The target is a TIR domain-containing protein from Gammaproteobacteria.

Target sequence: MYEKNESRVFISHSSKDKELIVNPMNSYFQANDIATWLDSYEIDYGDNIYLKVNEGIENSDVGLFVLTDNFFDSESGWPLSEFSTFFMEMMKSNKKVLMINAGVSPDKMHAMMKSYKYLTWNNSSALPEIANAVKRVLSA

Starting nanobody, numbered sequentially along its chain: QVQLQESGGGLVQAGGSLRLSCAASGSGLRIIVGGWYRQAPGKQREFVAISYDRNSDYAGSVKGRFTISRDNAKNTVYLQMNSLEPEDTAVYYCNVITRPNGYWGQGTQVTVSA

Computed backbone of the complex, before any changes:
Amino acid sequence: MYEKNESRVFISHSSKDKELIVNPMNSYFQANDIATWLDSYEIDYGDNIYLKVNEGIENSDVGLFVLTDNFFDSESGWPLSEFSTFFMEMMKSNKKVLMINAGVSPDKMHAMMKSYKYLTWNNSSALPEIANAVKRVLSA
Amino acid sequence: QVQLQESGGGLVQAGGSLRLSCAASGSGLRIIVGGWYRQAPGKQREFVAISYDRNSDYAGSVKGRFTISRDNAKNTVYLQMNSLEPEDTAVYYCNVITRPNGYWGQGTQVTVSA
């Protein structure tokens, strides 16, 4: 059950990354008293990605993007050039966002994000650093 | 502060079973996420199994053969490995994530002979 005015983190991700990355991340966030919008922000075939992400941005305090090859898949994902444009527009907004690189090549990350910082997911041992980054952003 | 002790590795014939244990010790310890990873010679460390909350997830190559479990009273994570195949030969690493930090075991060798 979701309350629209609660502080929370939305997690934008490919549905293909839910089981191995996002579900354990959400469980760890909950154990650290971080509320999340998990099921509302999956990217899947046929979705209007722009509308879903904007809804997540409007209903949350922090946006967290799990960037994988699945996230940028040509058929079911967000095309990289369109995400780059959206990312630059979001950097002009008041919303706080965090990017997690979970397998995208360094060249693609640089082209998309220039010098903006991001977190790295190699495995679940990244969870404490990610949770700490979220907490810092929420308390700012 | 948190120390991990892995055990249960060794040499086993194909079709056999092993149970790996990863006991965590430390003051005020609570395991939030437990995991097992493995690294074969010349390969990158790969995911095997993860346990969080009441859920478990597995790599496709081990699903149905391996079972991860936890004993929170003993702060121990287990990996039951059944129907072992030579392709399961690797160093197995325990990963334990507590509220502030994550920790890795030193690894235990599992060798599956044909």
């Amino acid at each position: 059950m979701y309350e629209k005015n609660e502080s929370r983190v939305f997690i934008s991700h490919s549905s293909k990354d839910k089981e191995l990355i996002v579900n354990p991340m959400n469980s760890y966030f909950q154990a650290n008293d971080i509320a999340t919008w998990l099921d509302s922000y999956e990217i899947d075939y046929g979705d209007n990605i722009y509308l879903k992400v904007n809804e997540g941005i409007e209903n949350s305090d922090v946006g967290l993007f799990v960037l994988t090859d699945n996230f940028f898949d040509s058929e079911s994902g967000w095309p990289l050039s369109e995400f780059s444009t959206f990312f630059m527009e979001m950097m002009k907004s008041n919303k706080k966002v965090l990017m997690i690189n979970a397998g995208v090549s360094p060249d693609k990350m640089h082209a998309m994000m220039k010098s903006y910082k991001y977190l790295t997911w190699n495995n679940s041992s990244a969870l404490p650093e990610i949770a700490n980054a979220v907490k810092r952003v929420l308390s700012a | 502060q948190v120390q991990l002790q892995e055990s249960g590795g060794g040499l086993v014939q194909a079709g056999g079973s092993l149970r790996l244990s990863c006991a965590a010790s430390g003051s005020g310890l609570r395991i939030i996420v437990g995991g097992w990873y493995r690294q074969a010679p010349g390969k990158q460390r790969e995911f095997v199994a993860i346990s969080y909350d009441r859920n478990s997830d597995y790599a496709g190559s081990v699903k149905g053969r391996f079972t991860i479990s936890r004993d929170n009273a003993k702060n121990t994570v287990y990996l039951q490995m059944n129907s072992l195949e030579p392709e399961d030969t690797a160093v197995y690493y325990c990963n334990v994530i507590t509220r502030p930090n994550g920790y890795w075991g030193q690894g235990t060798q599992v060798t599956v002979s044909a």

All structures and effects on binding described here come from computational prediction, and none from a laboratory measurement.

## Candidate 1: G102K

What happens when G102K puts a lysine into the binder's CDR3 loop? Computed binding goes down sharply, and the starting sequence remains the working design.

The glycine only grazes target P128. With lysine there, the model cannot settle on a placement for the binder, so there are no new contacts to read. A long, charged side chain may be too much to fit so near the target.

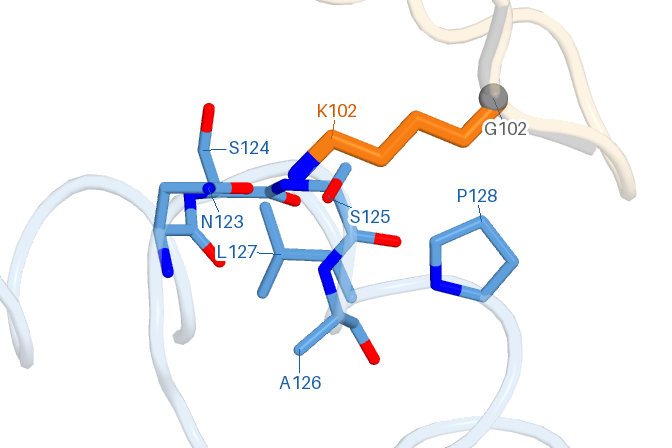
G102K laid onto the earlier pose, with the old residue gray, the new one orange and target residues N123 to P128 blue. Throughout, dashed lines are the polar contacts of just the one model drawn; the discussion ignores those that don't recur across predictions.

## Candidate 2: R99E

How does R99E, a charge reversal in CDR3, fare? The candidate is far less likely to bind, by the model, so arginine stays.

Binder R99 forms a salt bridge with target D33 and a backbone hydrogen bond to target Y28, though it also lies near the positive target K135. Glutamate yields no reliable complex. It might suit K135, but it would repel D33, which suggests that pairing with D33 matters more.

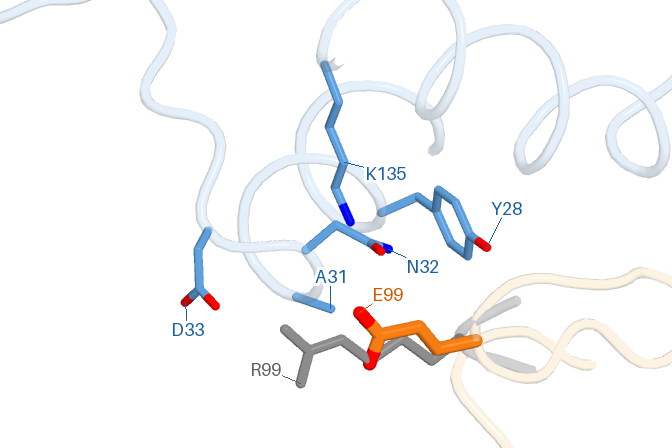
R99E overlaid on the earlier pose, with target Y28, D33 and K135.

## Candidate 3: I50L

Does I50L, which moves a side-chain branch in CDR2, make a difference? Predicted binding is improved, and the change enters the working design.

Isoleucine rests against target P24. Leucine keeps that contact and also reaches target S124, linking two stretches of the target that lie far apart in sequence. Both side chains are hydrophobic and equal in size, so the gain probably comes from shape.

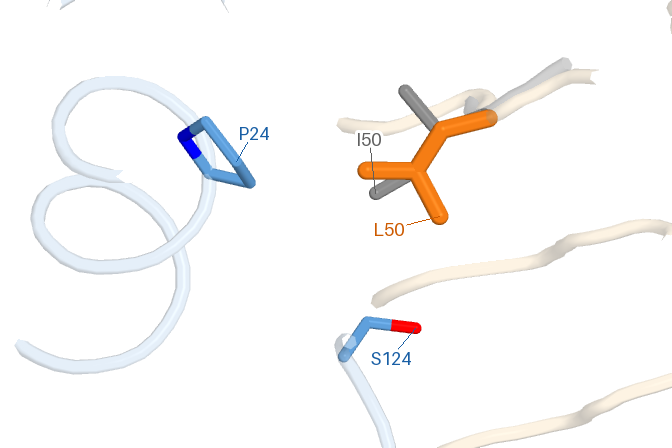
I50L beside target P24 and S124.

## Candidate 4: T98D

What does T98D do by adding an acid to CDR3? It greatly reduces predicted binding and is dropped.

Binder T98 hydrogen-bonds to target Y28 through its backbone. Aspartate has the same backbone atoms, yet the model finds no convincing way to dock it. The contacts leave this unexplained, though the new side chain may disturb the shape of the loop.

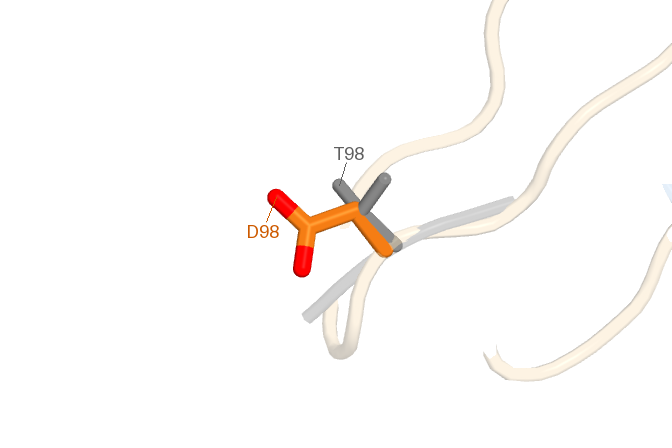
T98D laid onto the earlier pose, with no target residue near enough to draw.

## Candidate 5: I32W

What follows when I32W brings a large aromatic group into CDR1? Computed binding falls steeply, and the working design keeps isoleucine.

Binder I32 nestles against target Y28 and A31, roughly a helical turn apart. The tryptophan version has no dependable placement. A plausible reading is that this patch accommodates a compact aliphatic group more easily than a broad, rigid ring system.

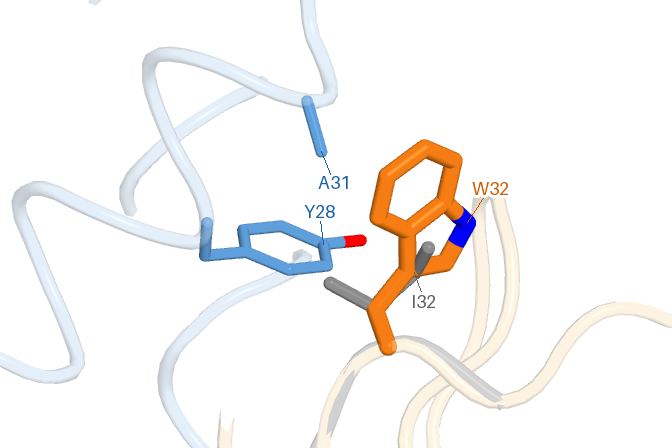
I32W overlaid on the earlier pose, next to target Y28 and A31.

## Candidate 6: L50M

How does methionine compare with the new CDR2 leucine in L50M? By the model, this candidate is much less likely to bind, so leucine remains.

Binder L50 touches target P24 and S124, whereas methionine leaves the binder's position uncertain. Isoleucine, leucine and methionine are all hydrophobic but fare differently here, so the site appears to select for shape. A flexible, unbranched chain may fill it poorly.

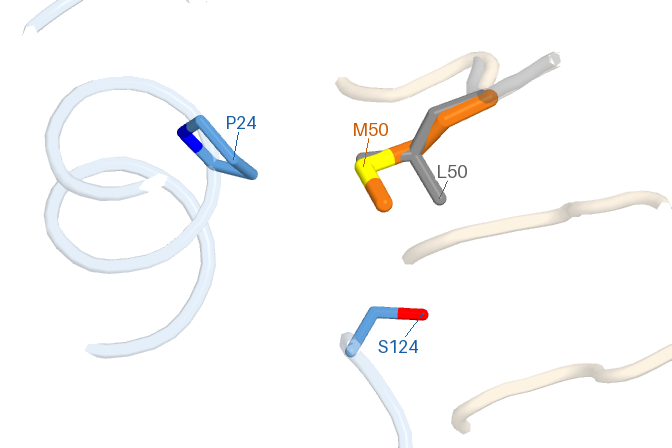
L50M laid onto the earlier pose, with target P24 and S124.

## Candidate 7: D57Y

What comes of D57Y, which trades an acid in CDR2 for an aromatic ring? Predicted binding is strongly reduced, and aspartate is retained.

Binder D57 lies against target L20 and close to the like charge of target E19. Removing that repulsion looks attractive on paper, but tyrosine gives no trustworthy complex. Its bulk may cost more than the relief of charge repays.

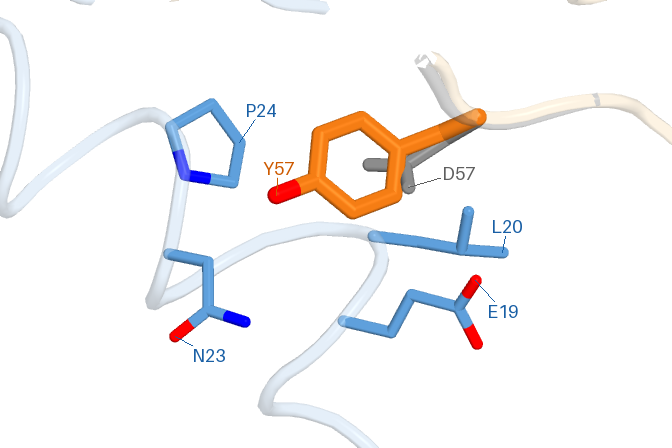
D57Y overlaid on the earlier pose, among target E19, L20, N23 and P24.

## Candidate 8: P100D

Where does P100D, replacing the CDR3 proline with aspartate, lead? Computed binding goes up, and the working design now carries I50L and P100D.

Either residue only skims target Y28 and P128. The new contacts appear elsewhere, as binder N95 and W104 gain hydrogen bonds to target S125. Proline restricts the backbone, so replacing it may let the loop settle differently, an indirect effect that need not depend on charge.

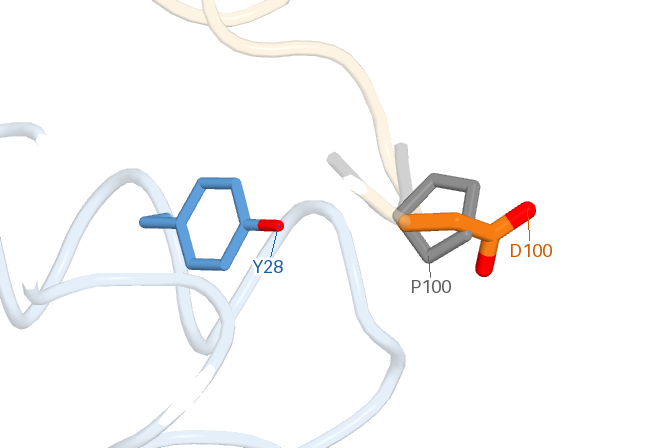
P100D near target Y28.

## Candidate 9: I32F

How does a single aromatic ring do in CDR1, with I32F? The model makes this candidate far less likely to bind, and it is set aside.

Phenylalanine contacts target Y28 and A31, just as isoleucine does. Elsewhere, binder I97 gains contact with target S125, and binder R99 gains a hydrogen bond to target N32 but loses its salt bridge with target D33. The ring may shift the interface enough to break that pair. Together with I32W, this points to a size limit.

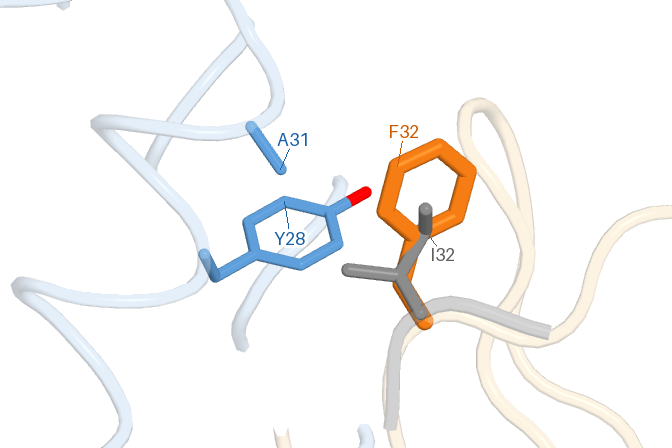
I32F with target Y28 and A31.

## Candidate 10: G102A

What is the effect of G102A, which adds just a methyl group to CDR3? Predicted binding is improved, so G102A joins I50L and P100D in the working design.

Where glycine hardly reaches target P128, alanine sits against both S125 and P128 of the target. The hydrogen bonds from binder N95 and W104 to target S125 disappear, but the new packing apparently outweighs them. Given the lysine result, the available space seems small.

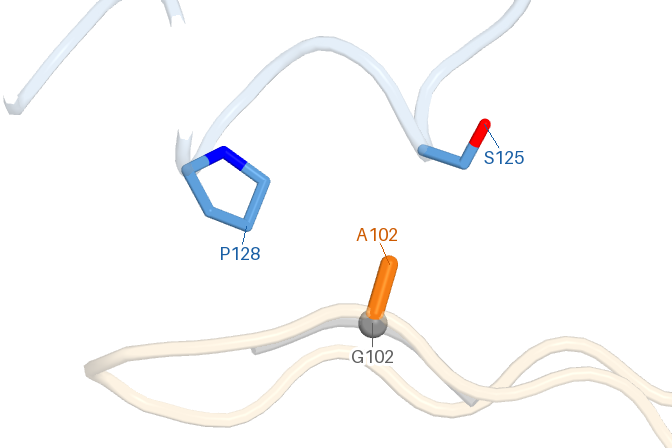
G102A beside target S125 and P128.

## Candidate 11: T98A

What if T98A trims the CDR3 threonine to alanine? Computed binding goes down, and threonine stays.

The backbone hydrogen bond to target Y28 survives. Binder F47 even gains contact with target L20, and binder I97 with target S125, so the contacts do not account for the decline. Threonine's branched side chain may support the loop in a way that neither alanine nor aspartate can.

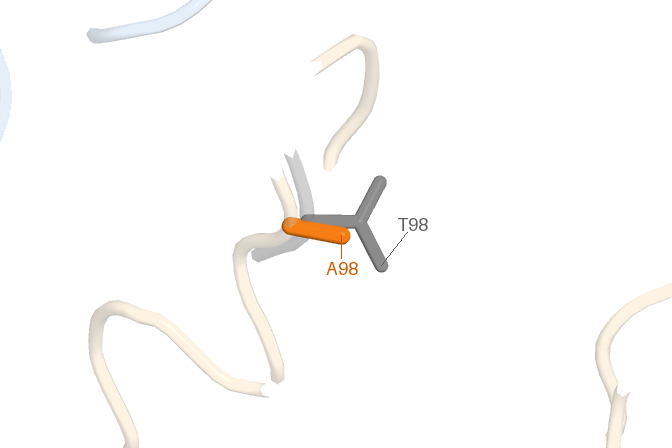
T98A, with no target residue close enough to be shown.

## Candidate 12: Y52V

How does the design respond when Y52V shortens a CDR2 side chain? There is a large drop in predicted binding, and the change is discarded.

Tyrosine spans target N23, P24 and S27, while valine misses N23. Binder D57 also loses contact with target L20. Binder F47 picks up that leucine, and binder N95 and W104 regain hydrogen bonds to target S125, but these gains do not compensate. The ring's broad coverage of the helix seems hard to replace.

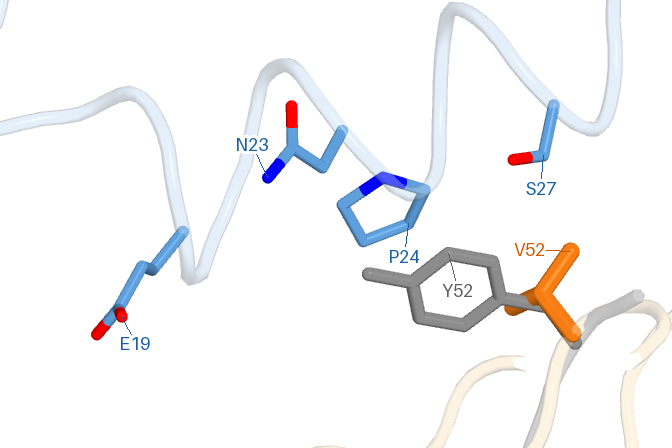
Y52V with target E19, N23, P24 and S27.

## Candidate 13: D100N

Does it matter if D100N turns the CDR3 aspartate into its neutral amide? Predicted binding is essentially unchanged, and the working design keeps aspartate.

Both side chains make only glancing contact with target Y28 and P128. This supports the idea that the earlier gain comes from losing proline, or from having a small polar residue here, with little owed to negative charge.

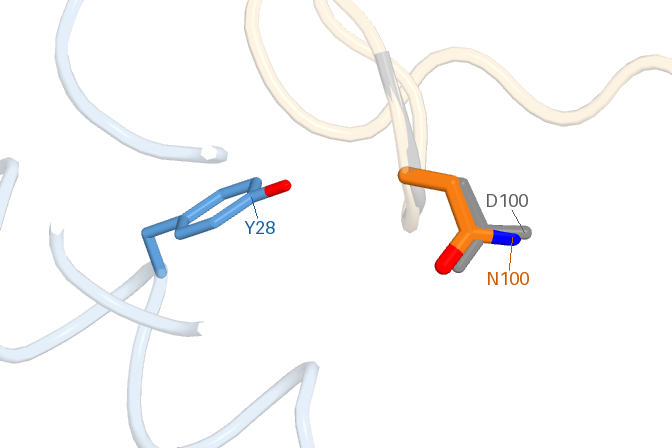
D100N near target Y28.

## Candidate 14: Y52R

What does a long, positive side chain bring to CDR2 in Y52R? Computed binding goes far down, so tyrosine is kept.

In place of the tyrosine's fit against target N23, P24 and S27, the model offers no firm arrangement of the two proteins. Arginine has reach, but it is flexible and charged. Taken with valine, it suggests that this surface prefers a broad, neutral ring.

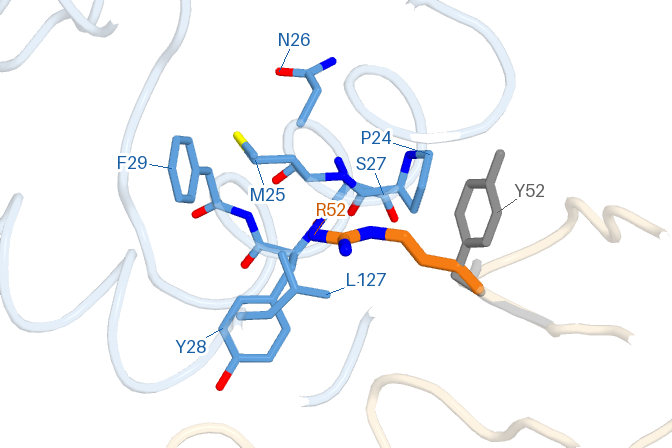
Y52R laid onto the earlier pose, with target P24 to F29 and L127.

## Candidate 15: T98W

How does T98W, placing tryptophan in CDR3, turn out? The candidate is much less likely to bind, by the model, and is not carried forward.

No well-defined complex emerges, so the fate of the backbone hydrogen bond to target Y28 is unknown. Acidic, small and bulky replacements all trail threonine, which is consistent with a role in shaping the loop.

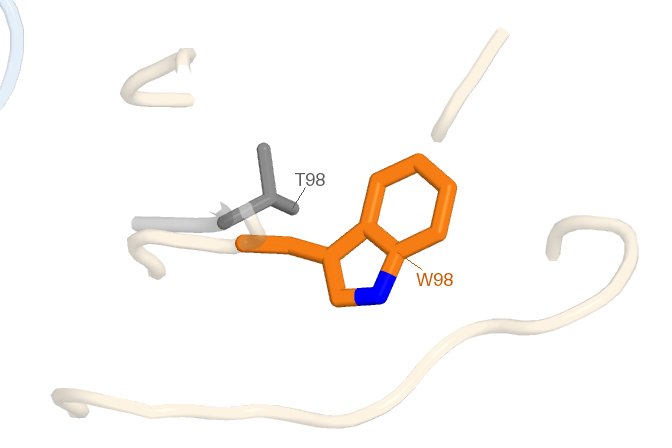
T98W, with no target residue within drawing distance.

## Candidate 16: D57E

What results when D57E lengthens the CDR2 acid by one carbon? Computed binding holds about level, and aspartate remains in the working design.

Either acid lies against target E19 and L20, with the same charge conflict at E19. Binder F47 gains contact with target L20 and binder I97 with target S125, while binder L50 loses target S124. These shifts may offset each other.

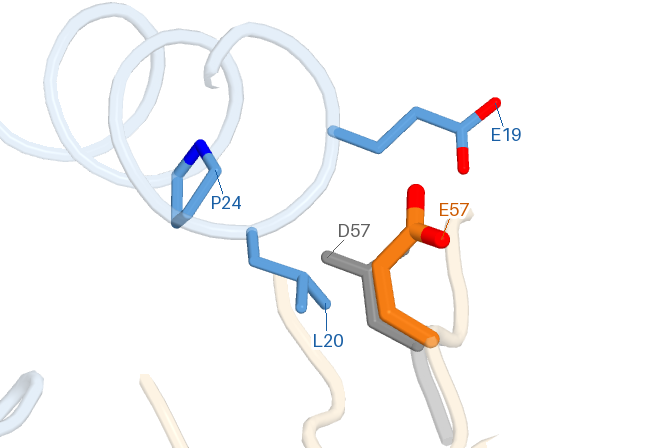
D57E beside target E19, L20 and P24.

## Candidate 17: A102P

How does proline serve in place of the CDR3 alanine, with A102P? Predicted binding is greatly reduced, so alanine stays.

Proline still touches target S125 but loses target P128, and binder N95 no longer hydrogen-bonds to target S124. A new contact between binder F47 and target L20 does not make up for this. Although proline is small, its constrained backbone probably bends the loop out of its close fit.

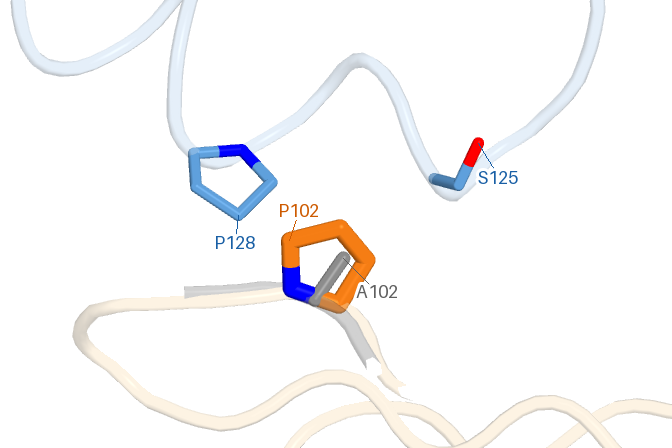
A102P with target S125 and P128.

## Candidate 18: N101S

What does N101S, a smaller polar residue in CDR3, do? It leaves predicted binding much the same, and asparagine is retained.

Asparagine and serine alike merely brush target P128. The position seems to contribute little directly, at least with these two side chains.

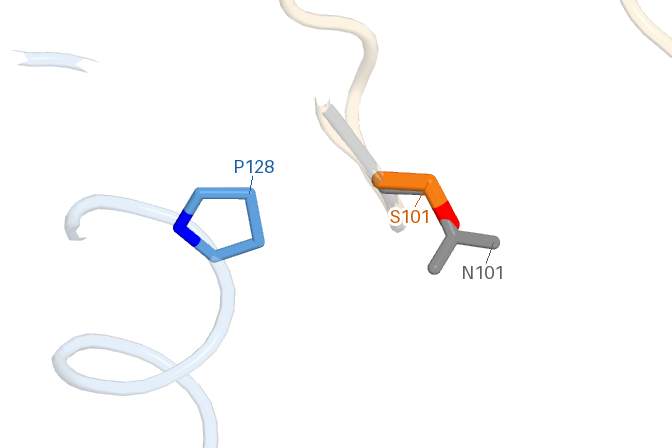
N101S near target P128.

## What the predictions favor

The best design overall combines I50L, P100D and G102A, and by the model it is far more likely to bind than the starting nanobody.

Final sequence: QVQLQESGGGLVQAGGSLRLSCAASGSGLRIIVGGWYRQAPGKQREFVALSYDRNSDYAGSVKGRFTISRDNAKNTVYLQMNSLEPEDTAVYYCNVITRDNAYWGQGTQVTVSA

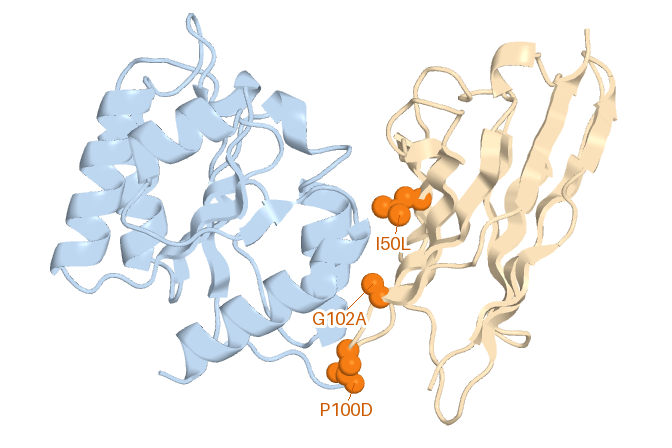
The whole final complex, with the target pale blue, the binder pale orange and the side chains from I50L, P100D and G102A as orange spheres.

Along the target helix from N23 to A31, the predictions favor closely matched shapes: a compact isoleucine at binder position 32, an aromatic tyrosine at 52, and a leucine at 50 that joins target P24 to S124. Binder R99 supplies a positive partner for target D33. Threonine is preferred at binder position 98, even though its contact runs through the backbone.

Against target N123 to P128, the model favors a small alanine at binder position 102. Binder Y37 and N95 hydrogen-bond to target S124, and binder I97 and W104 add packing, although no candidate tests alternatives to them. There is some latitude at binder positions 57, 100 and 101, where similar acidic or polar residues give comparable predicted binding.

The predictions argue against giving the binder aromatic rings at 32, methionine at 50, valine or arginine at 52, tyrosine at 57, aspartate, alanine or tryptophan at 98, an acid at 99, proline at 100, and lysine or proline at 102. Overall, they favor small refinements of fit that preserve the salt bridge and add little bulk.